Q: The target is a bacterial enoyl-CoA hydratase/isomerase family protein: MFRRLVEFSRPTVCAVQGNCLGGGCELATFCDIVIASESAKFGQPEVRVGVFPPVAAAWWPLLPSSKRAVELLLTGEIVDAKSALEAGIINRVVPDAALQEETEKTLKSLAKSSAAVLAHTKRALSVPLRQIFLKSLEEIERLYLEELMKTHDAEEGLKAFLEKRKPQWRDG

The starting design is a 74-residue minibinder: GFSDMTADELREAAREFVNIPPEYLEIEVYRDPAGSVAFLVRVTADDLPDVVVVLVWSDKDVPSPFSFEDFRPL

How does it sit?

A: The binder's third strand pairs with a target strand, its Val52, Val54 and Val56 making backbone hydrogen bonds along target Pro11 to Gln17. Binder Phe17 rests against the target helix bearing Leu99 and Thr103, while a long binder loop reaches target Gly23, Glu26 and Phe161. All structures and outcomes here are computed, not measured.

Q: How does the K60P variant bind compared with the start?

A: More tightly, by prediction, so it becomes the parent, the design that later steps build on. In the binder's long loop, Lys60 made a backbone hydrogen bond to target Asn19, which proline only grazes. Binder Ser58 switches its backbone pairing from target Asn19 to Gln17, and binder Ser64 gains one with target Gly22. Proline's rigidity may favor this arrangement.

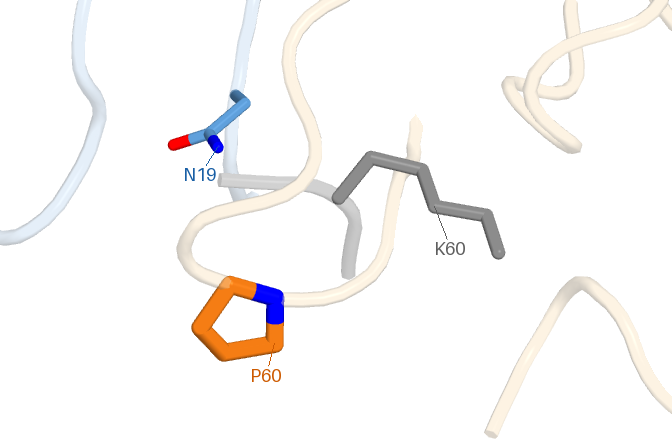
K60P beside target Asn19, with the old side chain gray, the new one orange and the target blue. The close-ups each come from a single predicted structure, whose polar contacts are dashed; only those that persist from model to model count as bonds in the text.

Q: After S58Q, does it bind more or less avidly?

A: Far less avidly in the model, so the parent stays. Glutamine hydrogen-bonds to the backbone of target Cys20 and Leu21, but binder positions 56 and 58 lose their pairing with target Gln17, and the bond to target Gly22 goes too. The longer side chain probably pulls the strand's end out of line.

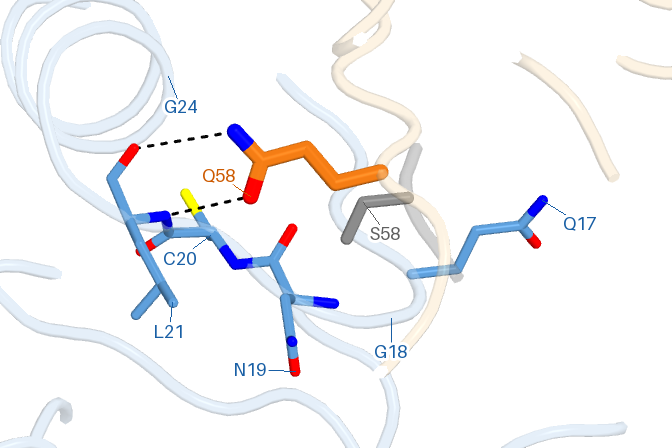
S58Q with target Gln17, Asn19, Cys20 and Leu21.

Q: Briefly, what is the effect of V53N+D61S?

A: Strongly negative, as predicted, and both are dropped. Binder Val53, on the pairing strand, lay against target Leu107, while loop residue Asp61 only brushed target Asn19. The variant cannot be placed reliably, so its contacts are unknown. Losing a nonpolar, strand-favoring valine is a plausible cause, but neither mutation is tested alone.

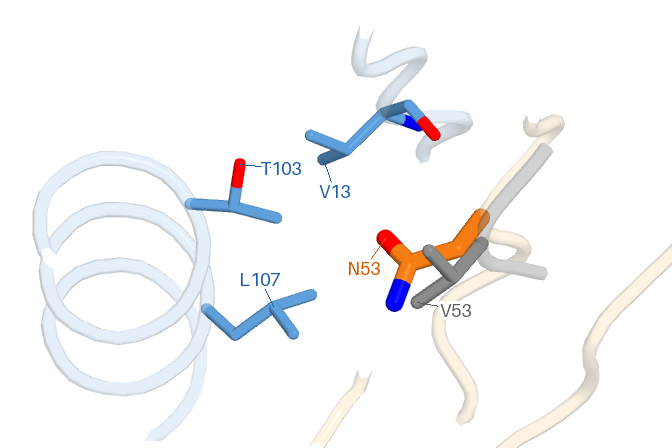
V53N with target Val13, Thr103 and Leu107.

Q: What is the binding outcome of S36Q?

A: A predicted improvement, carried forward. Ser36, on the binder's second strand, hardly reached target Asn19. Glutamine hydrogen-bonds to the backbone of target Leu21, so its extra length seems to supply an anchor beside the main pairing.

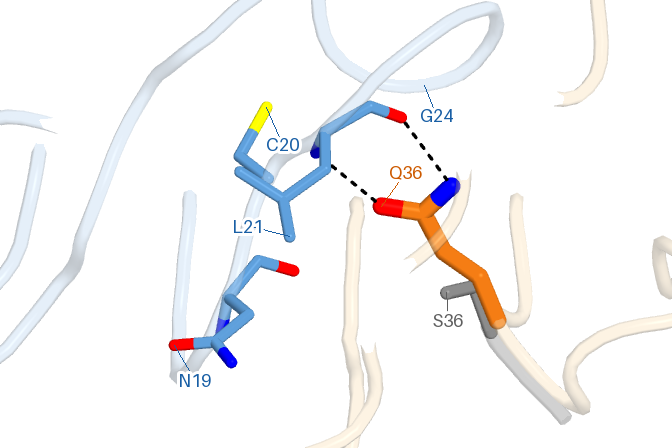
S36Q with target Asn19, Cys20, Leu21 and Gly24.

Q: Is R42L beneficial, detrimental or neutral?

A: Neutral by prediction, and it is not kept. On the binder's second strand, arginine skimmed target Phe8, and leucine skims target Arg10. Nearby contacts are both gained and lost, and neither side chain appears to contribute much.

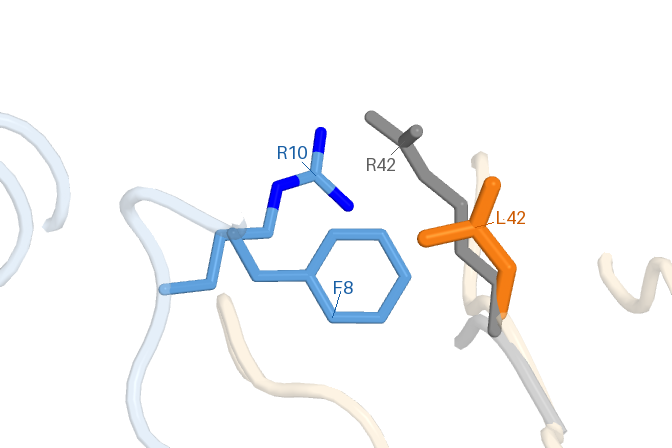
R42L near target Phe8 and Arg10.

Q: How does L48V+F68Y affect recognition of the target?

A: Modelled recognition is essentially the same, so the parent stands. Both are loop positions. Binder Tyr68 keeps phenylalanine's contacts with target Phe2 and Val55, adds Leu27, and hydrogen-bonds to Glu26 and Glu141. Binder Val48 loses leucine's faint touch on target Leu107 and Ala111. Gains and losses may cancel.

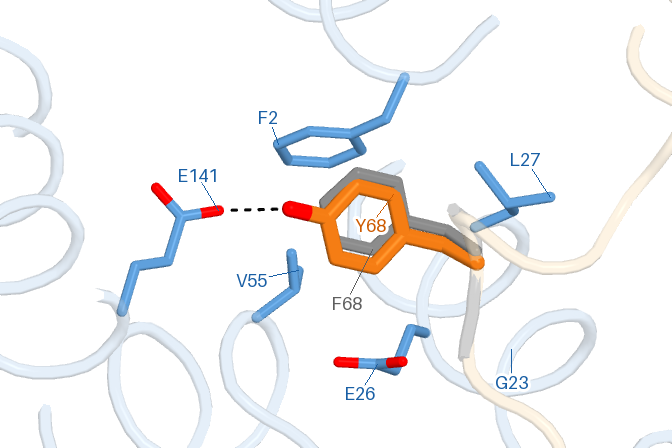
F68Y among target Phe2, Glu26, Leu27, Val55 and Glu141.

Q: How does a binder carrying N19L compare with the parent?

A: It is expected to bind more weakly and is set aside. The binder's own Asn19, in a loop, lay at the fringe of target Gln100 and Glu104, and leucine settles against Gln100. That contact does not explain the loss, though a nonpolar group may suit these polar neighbors poorly.

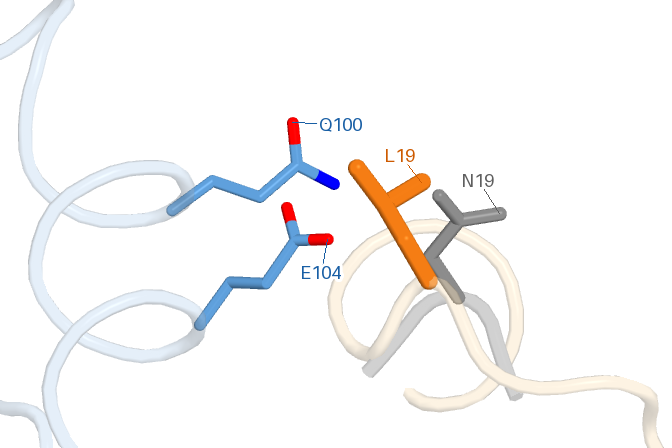
Binder mutation N19L beside target Gln100 and Glu104.

Q: Is binding more or less avid after A38Y+D61N?

A: Much less avid, the prediction says, and neither is retained. On the second strand, binder Ala38 just reached target Leu27, whereas tyrosine presses on target Gly24. Binder Phe71 loses its contact with that glycine, and binder Ser64 its bond to target Gly22. The ring may crowd out the loop, but D61N, which loses a light contact with target Asn19, could share the blame.

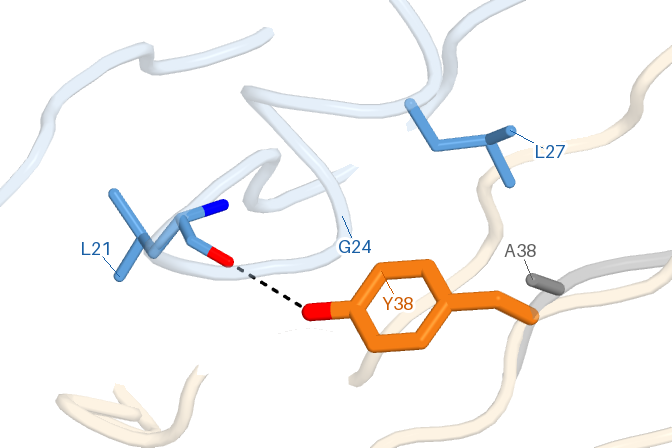
A38Y with target Leu21, Gly24 and Leu27.

Q: What is the effect of D50E+F68V?

A: Positive, as computed, and this is the new parent. Binder Glu50 keeps aspartate's contact with target Arg10 and extends to Phe8. Binder Val68 stays on target Phe2, trades Val55 for Gly23, and makes a backbone hydrogen bond to Glu26. Longer reach in one loop or a closer fit in the other could be responsible.

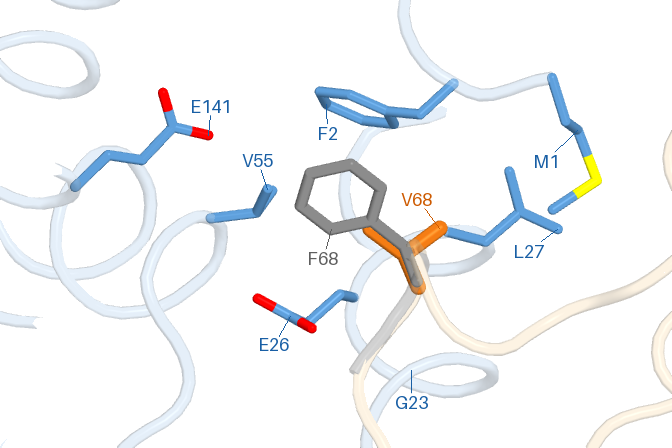
F68V among target Phe2, Gly23, Glu26 and Val55.

Q: What outcome does V68R give?

A: A reduction in predicted binding, so valine stays. Arginine leaves the site at target Phe2, Gly23 and Glu26 to lie against target Val49, Val51 and Leu158, bonding to the backbone of Ala154. Binder Ser64 loses its pairing with target Gly22. A long, charged side chain apparently fits the original site poorly and displaces the loop.

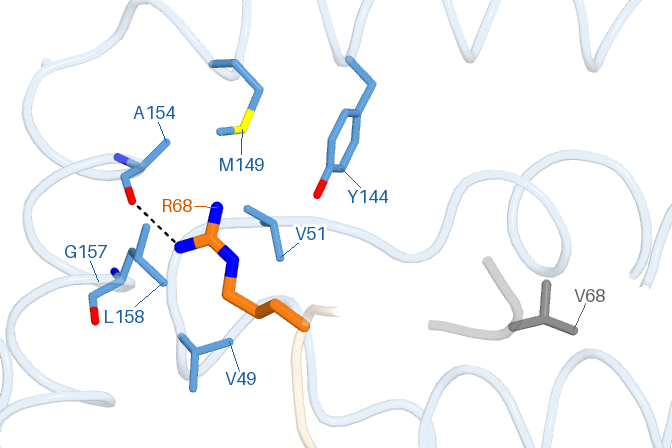
V68R with target Val49, Val51, Ala154 and Leu158.

Q: Which label fits P63Q: beneficial, detrimental or neutral?

A: Beneficial in the model, and it joins the parent. Binder Pro63 sat loosely by target Leu21 and Phe161, and glutamine adds only glancing contacts with target Asn19 and Ile78. These do not account for the gain, though the loop may benefit from a freer backbone here.

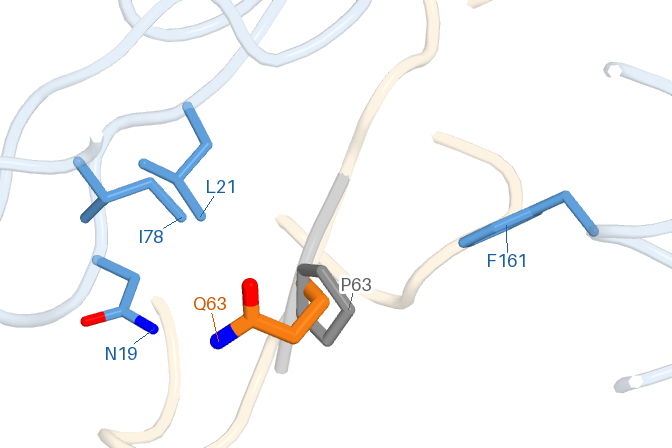
P63Q with target Asn19, Leu21, Ile78 and Phe161.

Q: What does E16L do to recognition?

A: Predicted recognition looks much the same, and the parent is unchanged. This residue in the binder's first helix hydrogen-bonds to target Gln100 through its backbone either way, which probably explains why the swap matters little.

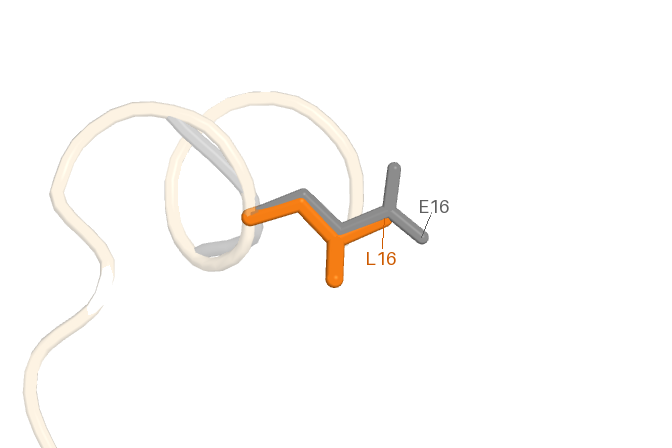
E16L on the binder, with no target residue near enough to draw.

Q: How does the D46P+V52L variant bind relative to the parent?

A: More tightly, by prediction, and both are carried forward. On the pairing strand, binder Leu52 preserves valine's backbone bonds to target Pro11 and Val13 and extends its packing from Phe8 to Leu5 and Thr12. Fuller coverage of this largely nonpolar patch may help. Binder position 46 has no lasting target contact before or after, but proline could stiffen its loop, so the credit cannot be assigned.

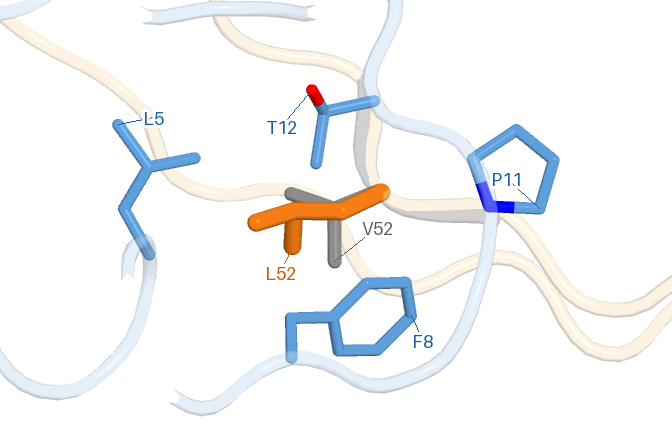
V52L with target Leu5, Phe8, Pro11 and Thr12.

Q: Does I20V+V68I make binding more or less avid?

A: Apparently neither; computed binding is about level, and the pair is not adopted. Binder Ile68 covers target Phe2, Gly23 and Leu27 as valine did, but packs against Glu26 instead of hydrogen-bonding to it. Shortening binder loop residue Ile20 removes a marginal contact with target Leu107. Both are conservative changes, consistent with little effect.

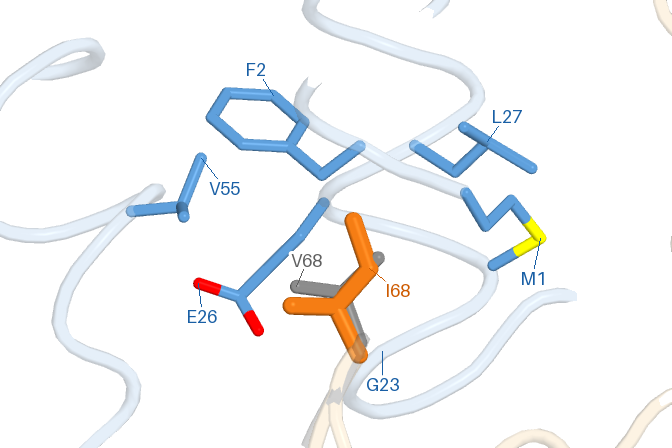
V68I among target Phe2, Gly23, Glu26 and Leu27.

Q: And the effect of R42P+L55F?

A: Negative, as modelled, so the parent holds. On the pairing strand, binder Phe55 meets target Ala15 more fully than leucine did. However, binder Arg42 rested on target Phe8 in this parent, and proline only grazes target Arg4. Proline lacks the backbone NH that strands use for pairing and may distort the binder's sheet, although this step does not isolate it.

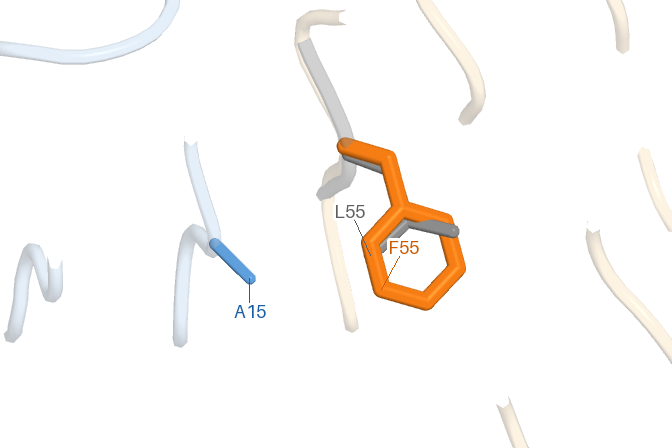
L55F beside target Ala15.

Q: Which design is best overall?

A: The one with S36Q+D46P+D50E+V52L+K60P+P63Q+F68V, predicted to bind far better than the start: GFSDMTADELREAAREFVNIPPEYLEIEVYRDPAGQVAFLVRVTAPDLPEVLVVLVWSDPDVQSPFSVEDFRPL

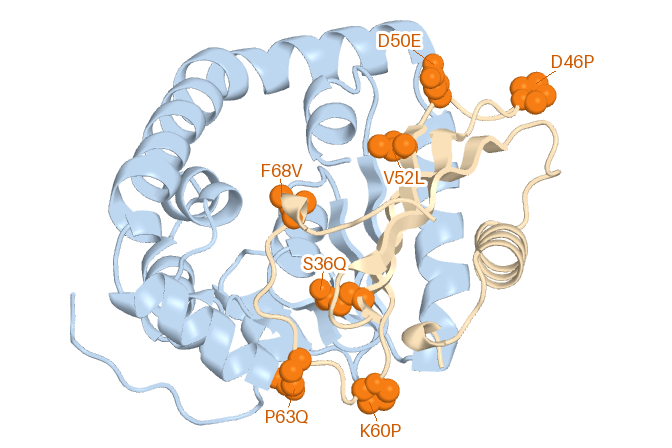
The final complex, with the target pale blue, the binder pale orange and side chains that differ from the start as orange spheres.

Q: What does this target want from a binder?

A: The predictions favor backbone pairing from binder positions 52 to 58 along target Pro11 to Gln17, supported by nonpolar side chains: leucine at 52 and valines at 53, 54 and 56. Binder Phe17 covers the helix around target Thr103, and binder Phe66 meets target Phe161. Elsewhere on the binder, they favor glutamine at 36 to reach the target backbone, proline at 60, glutamine at 63, and an uncharged, largely nonpolar residue at 68 against target Phe2.

They disfavor glutamine in place of the small binder Ser58, arginine at 68 and leucine at 19. Asparagine at 53, tyrosine at 38 and proline at 42 also look risky, though each appears only alongside another mutation.